# Fitting a minibinder to a DUF3199 family protein

The site on this DUF3199 family protein from Lachnospiraceae posed a problem of mixed chemistry. Aromatic rings lay among arginines, lysines and carboxylates, so a binder had to cover greasy surfaces without stranding the charges beside them. All structures and outcomes here were computed rather than measured, so every effect on binding is a prediction.

Target sequence: MERPWVKPEQVKDYTSSAKVLQRSDTQLAFDIARAEKYVIYYTHNQFKTPEYSSRLPPDVTKAVILLAEAYAKQAIAQKDGMKKSEAFDDYSYTLDTDSNIADSLGLGAMLEDFVLPEEKGKVIMKLRRL

Starting minibinder, 65 residues: MTEEERKNAEAFRLLDRLPERGLYDEVPERNAESFPAPAEMSEKDLDAFMDATTAEAKRILRALQ

In silico complex, binder last:
């Protein structure tokens, strides 16, 4: 399936955060691009094989949306931190790595059926009962 | 992810640690003027947008060292 898989409107339709809804489409497109690249990284799967030509698995689409929303929330928290008291340092909590964010969202369980080996040209999916 | 892609992701994380905390949002907004609207981006447009944004992030980090 051709990227972008997810559009800004899909994140806006999902989120209940007023601050995420106020982000520009450009800001969300960047958050989504990070999320899509992370999913490709995590799964070793570009989702360009014939079974994905017309649509993604729903869990993959949802994982991208959740991760993009989390990136958006991180950016908002970072900007809000510029206005907060100097007495409390939140940098380590607002600057989590992509993998820590994905772990906290439980994306591993959503993506595990789509993880490929790092070897190109070989599909291991038949070793998993689908 | 290639080694190049891993280094690019690190550049974005480093921007978030700078005292000027708006840079994560500012860099994509600045570069977007050269690209189609997000709803109209092709995969090629998106890859070029990400590459340009990453290059600008690296330029900013180099200038602050």

Each variant was built on the best design so far, called the baseline.

## Around the target's Phe30

The first edit, p.Tyr24Glu, replaced a binder tyrosine that rested against target Phe30, Arg34 and Ala75 and hydrogen-bonded to Asp31 and Arg34. With it in place, the binder was predicted to bind far worse, and no reliable pose emerged. Glutamate probably failed to replace the ring's nonpolar cover while bringing negative charge toward target Asp31.

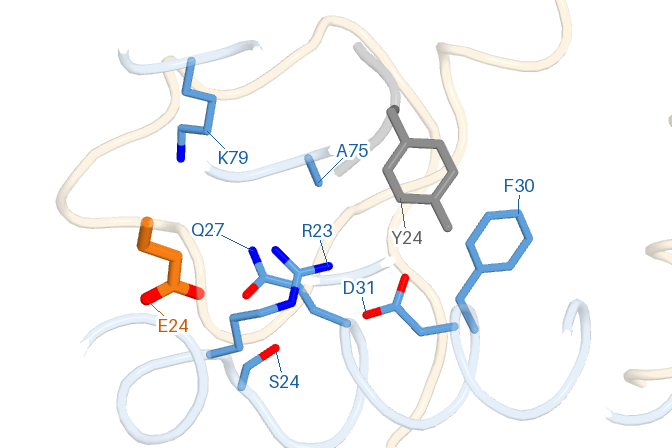
The p.Tyr24Glu edit overlaid on the earlier pose, with the old side chain gray, the new one orange, and target residues including Phe30, Asp31 and Ala75 blue. Dashes in these pictures mark polar contacts in a single prediction; the discussion ignores those that don't recur across predictions.

In the binder's third helix, p.Met50Arg changed a residue lying against target Phe30 and Ala33. Predicted affinity fell steeply, and the binder could not be placed with confidence. Arginine likely suited neither that nonpolar patch nor the target's nearby Arg34 and Lys37.

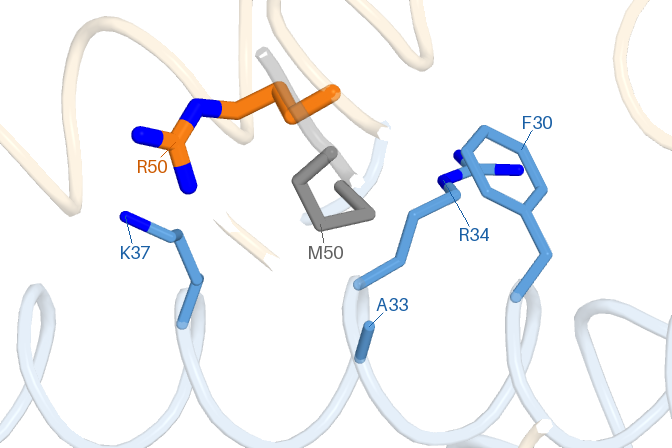
The p.Met50Arg edit overlaid on the earlier pose, beside target Phe30, Ala33, Arg34 and Lys37.

The variant p.Asp16Met/p.Arg21Gln/p.Asp47Gln altered two positions without steady target contacts, along with Asp47, which formed a salt bridge to target Arg3. It was expected to bind much less tightly and had no dependable pose. Losing the bridge may have hurt, but the edits were not separated.

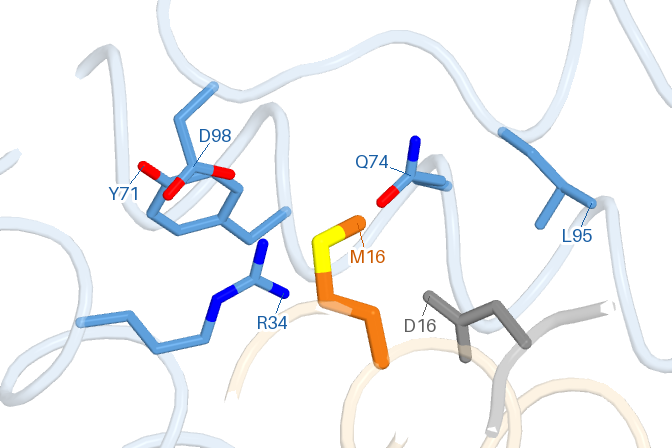
The p.Asp16Met edit overlaid on the earlier pose, near target Arg34, Gln74 and Asp98.

Next came p.Gly22Asp/p.Glu29His/p.Pro38Arg. Gly22 had no steady partner, Glu29 hydrogen-bonded to target Ser24 and touched Thr26 and Gln27, and Pro38 sat against target Asp25, Thr26 and Ala29. Grafting these edits onto the baseline greatly loosened its modelled grip. No trustworthy pose remained to explain why, though replacing glycine and proline in loops can change how helices settle.

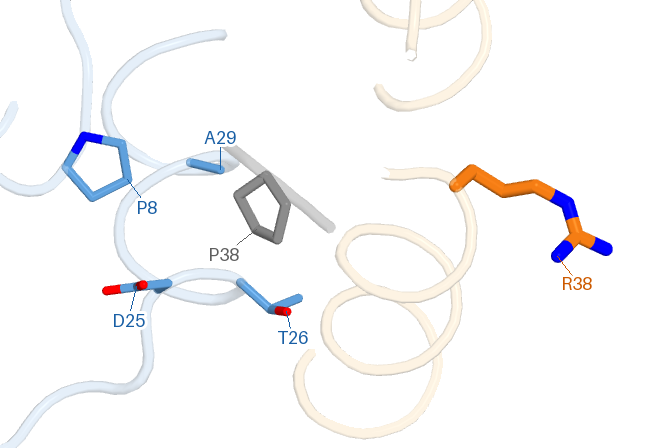
The p.Pro38Arg edit overlaid on the earlier pose, beside target Asp25, Thr26 and Ala29.

The edit p.Pro28Val replaced a second-helix proline that touched target Phe30. With valine there, the binder was predicted to bind far better, and this became the baseline. Valine kept the Phe30 contact, while binder Leu15 gained a backbone hydrogen bond to target Arg34 and binder Pro19 met target Gln74. Binder Glu29 and Leu46 lost their packing against target Thr26 and Arg3, respectively. Valine supplies the backbone NH that proline lacks, so it may have steadied the helix while still covering the ring.

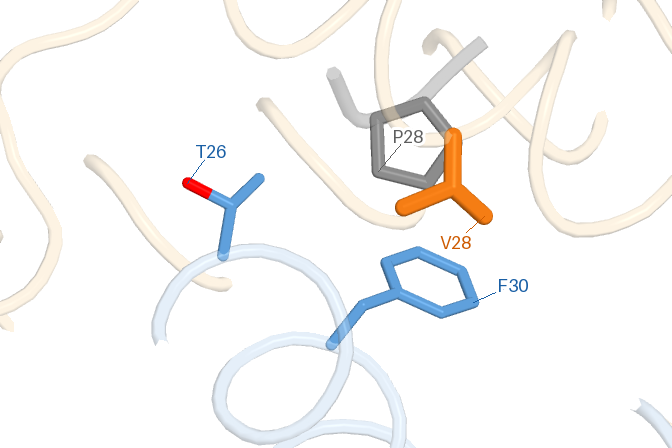
The p.Pro28Val edit beside target Thr26 and Phe30.

The variant p.Val28Ile/p.Glu29Asp/p.Met50Tyr changed that valine on target Phe30, a glutamate now hydrogen-bonded to target Gln27, and a methionine now against target Phe30, Arg34 and Lys37. Computed affinity declined from the baseline. Ile28 added contact with target Gln27, Asp29 kept the hydrogen bond but lost its packing, and Tyr50 retained methionine's partners. Such similar contacts did not explain the decline.

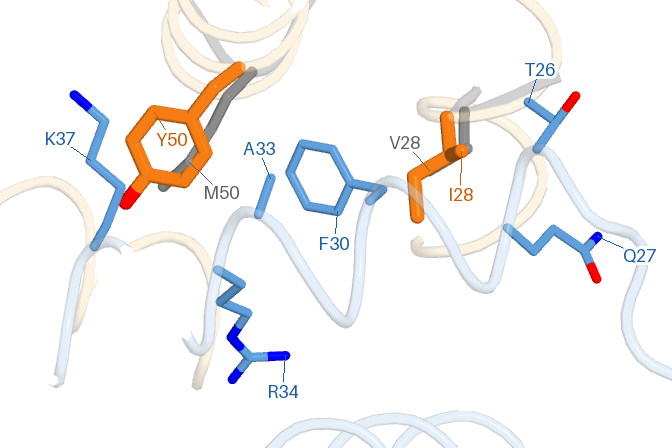
The p.Met50Tyr and p.Val28Ile edits among target Gln27, Phe30, Arg34 and Lys37.

## The aromatic patches and their polar borders

In the binder's first helix, p.Glu5Ile replaced a glutamate that leaned on target Tyr41 and hydrogen-bonded to His44. The binder was predicted to hold less tightly. Isoleucine only grazed Tyr41 and could not make the hydrogen bond, suggesting that this edge favored a long side chain with a polar tip.

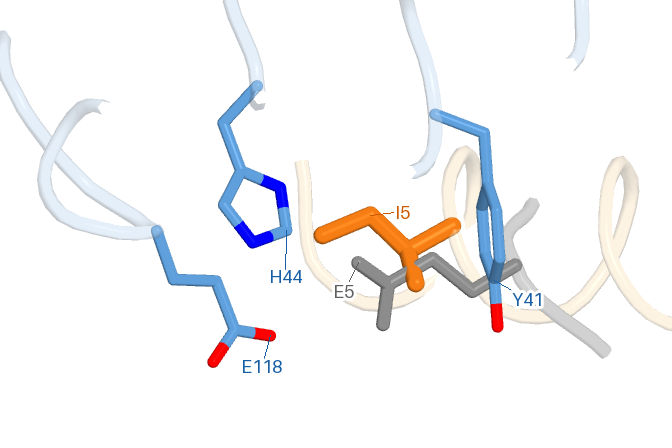
The p.Glu5Ile edit near target Tyr41, His44 and Glu118.

The edit p.Asp47His changed an aspartate that, in this baseline, formed salt bridges with target Arg3 and Lys37. It sharply loosened the modelled grip. Histidine merely brushed Arg3, and a new hydrogen bond from binder Asn8 to target Lys37 did not compensate. A mostly neutral ring was probably a poor substitute for a carboxylate between positive charges.

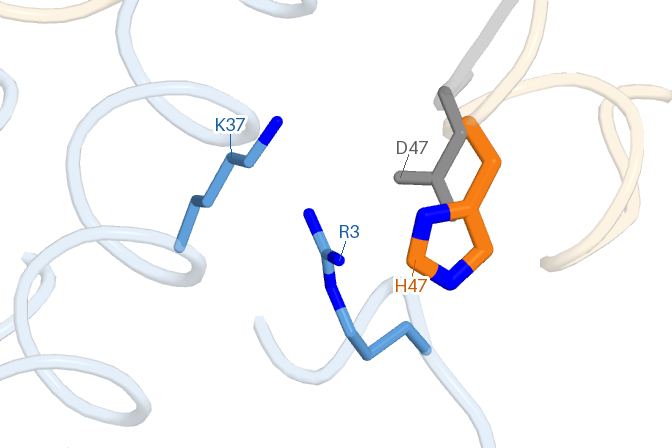
The p.Asp47His edit with target Arg3 and Lys37.

With p.Val28Gln replacing the valine on target Phe30, the binder was expected to bind far worse. Glutamine still reached the ring, but binder Leu15 lost its backbone hydrogen bond to target Arg34. A flexible, polar side chain likely made a poorer cover for phenylalanine than compact valine did.

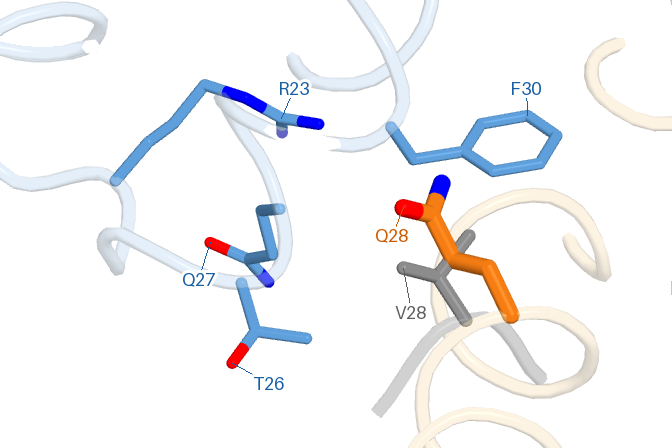
The p.Val28Gln edit near target Thr26, Gln27 and Phe30.

The variant p.Ala9Leu/p.Phe12Leu/p.Val28Ala spanned both aromatic patches. Ala9 touched target Tyr41, Phe12 lay across target Lys37, Tyr38 and Tyr41, and Val28 met target Phe30. Predicted affinity dropped far below the baseline. Leu9 kept its partner, but Leu12 retained only target Tyr38, and Ala28 scarcely reached target Thr26 and Phe30. Thinner packing was a plausible cause, though each edit's share was unclear.

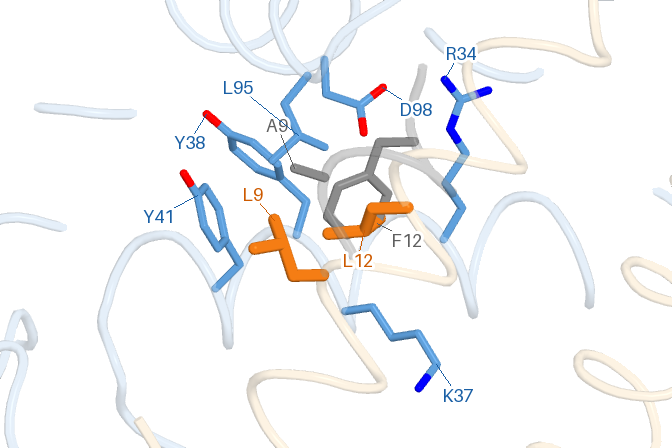
The p.Phe12Leu and p.Ala9Leu edits beside target Lys37, Tyr38 and Tyr41.

In p.Gly22Ala/p.Asp25Tyr/p.Asp47Trp, the glycine had no steady contact, Asp25 paired with target Arg23 and touched Gln27, and Asp47 paired with target Arg3 and Lys37. The binder was computed to bind much less tightly, with no convincing pose. Trading salt bridges for bulky rings may have been responsible, although the loop edit could also have contributed.

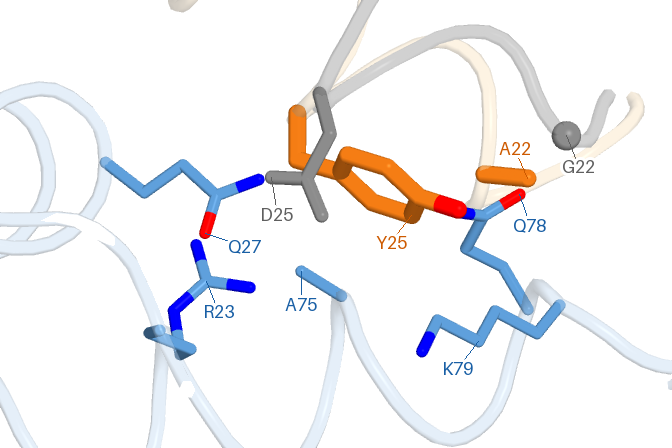
The p.Asp25Tyr and p.Gly22Ala edits overlaid on the earlier pose, near target Arg23, Gln27 and Gln78.

On its own, p.Val28Ala trimmed the side chain resting on target Phe30. It greatly weakened the predicted grip. Alanine only skimmed target Thr26, the pose shifted, and binder Glu5 lost target Tyr41 and His44. Valine's bulk apparently helped position even distant parts of the interface.

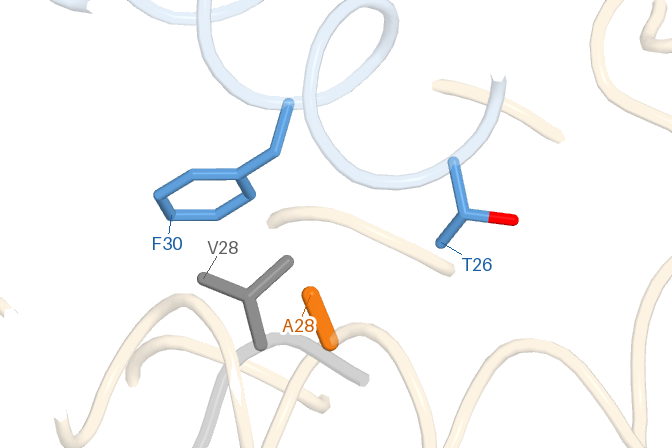
The p.Val28Ala edit beside target Thr26 and Phe30.

## The target's arginines

The edit p.Glu43Asp shortened a residue that lay against target Arg3, hydrogen-bonded to its backbone and formed a salt bridge with target Lys48, close to the like-charged Glu2. With aspartate in place, predicted binding was far worse. Asp43 formed salt bridges with both Arg3 and Lys48, but the backbone hydrogen bonds disappeared. Glutamate's length probably allowed charge pairing and backbone alignment at once.

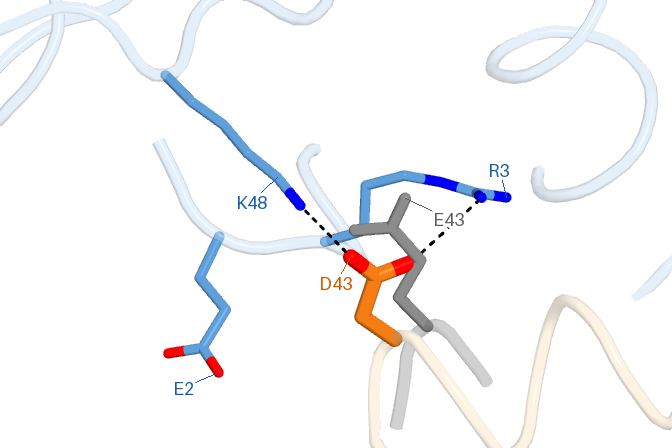
The p.Glu43Asp edit with target Glu2, Arg3 and Lys48.

Back in the first helix, p.Asp16Asn neutralized an aspartate that now formed a salt bridge with target Arg34. Computed affinity improved, and the variant became the baseline, carrying Val28 with it. Asn16 hydrogen-bonded to target Arg34, Gln74 and Asp98 and touched Thr97, while binder Glu4 picked up target Lys37 and Gln46. An amide both donates and accepts hydrogen bonds, which likely suited a spot bordered by opposite charges.

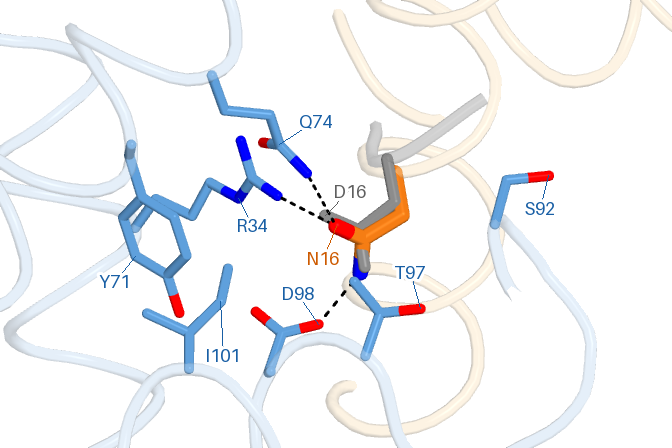
The p.Asp16Asn edit among target Arg34, Gln74, Thr97 and Asp98.

The edit p.Asp25Ser neutralized another aspartate, this one paired with target Arg23 and lying against Gln27. The binder was predicted to bind less tightly. Ser25 made a backbone hydrogen bond with target Gln27, which apparently did not repay the lost salt bridge.

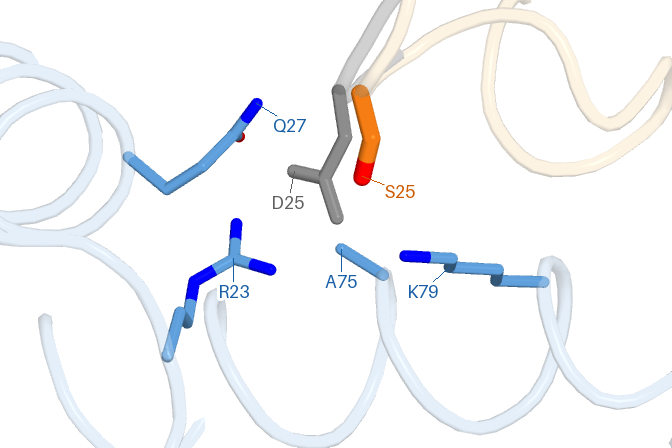
The p.Asp25Ser edit near target Arg23 and Gln27.

The variant p.Pro19Ala/p.Leu46Gln/p.Met50Phe changed a proline touching target Gln74 and Gln78, a leucine on target Pro4, and the methionine against target Phe30, Arg34 and Lys37. Together these edits improved the modelled grip and were kept. Ala19 retained target Gln74, and Phe50 held methionine's partners. Gln46 lay against target Pro4 and Ala33 and added hydrogen bonds to Arg3 and Glu36. Those bonds, an aromatic ring at position 50 or the removal of a helical proline could each have helped, but none was tested alone.

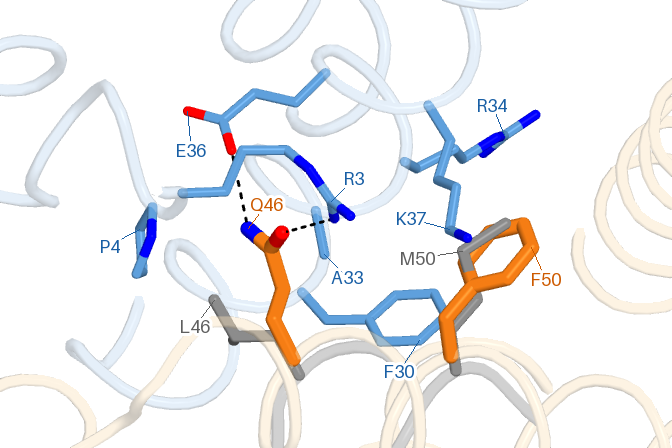
The p.Met50Phe and p.Leu46Gln edits among target Arg3, Phe30, Arg34, Glu36 and Lys37.

## The whole interface

The best design overall carried p.Asp16Asn/p.Pro19Ala/p.Pro28Val/p.Leu46Gln/p.Met50Phe and was predicted to bind far better than the start, with a confidently modelled interface.

Final sequence: MTEEERKNAEAFRLLNRLAERGLYDEVVERNAESFPAPAEMSEKDQDAFFDATTAEAKRILRALQ

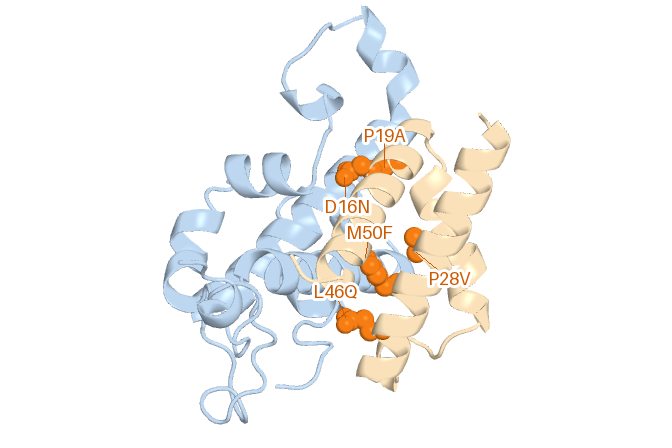
The final complex, with the target pale blue, the binder pale orange and side chains that differ from the start as orange spheres.

The predictions favored a hydrophobic collar around target Phe30, formed by binder Leu15, Tyr24, Val28, Phe49, Phe50 and Thr53. Position 28 did best with valine, well ahead of proline, alanine or glutamine, and charge fared badly as glutamate at 24 or arginine at 50. Binder Phe12 covered the patch at target Tyr38 and Tyr41, though it was never edited alone.

Around those rings, the predictions favored closely matched polar groups on the binder: aspartate at 25 for target Arg23, aspartate at 47 for target Arg3 and Lys37, glutamate at 43 for the target's Arg3 backbone and Lys48, and glutamate at 5 for target Tyr41 and His44. Where opposite target charges met, a neutral amide suited position 16 and possibly 46. The changes to avoid were shrinking or charging the collar, removing its flanking carboxylates, and shortening a side chain whose reach appeared to matter as much as its charge.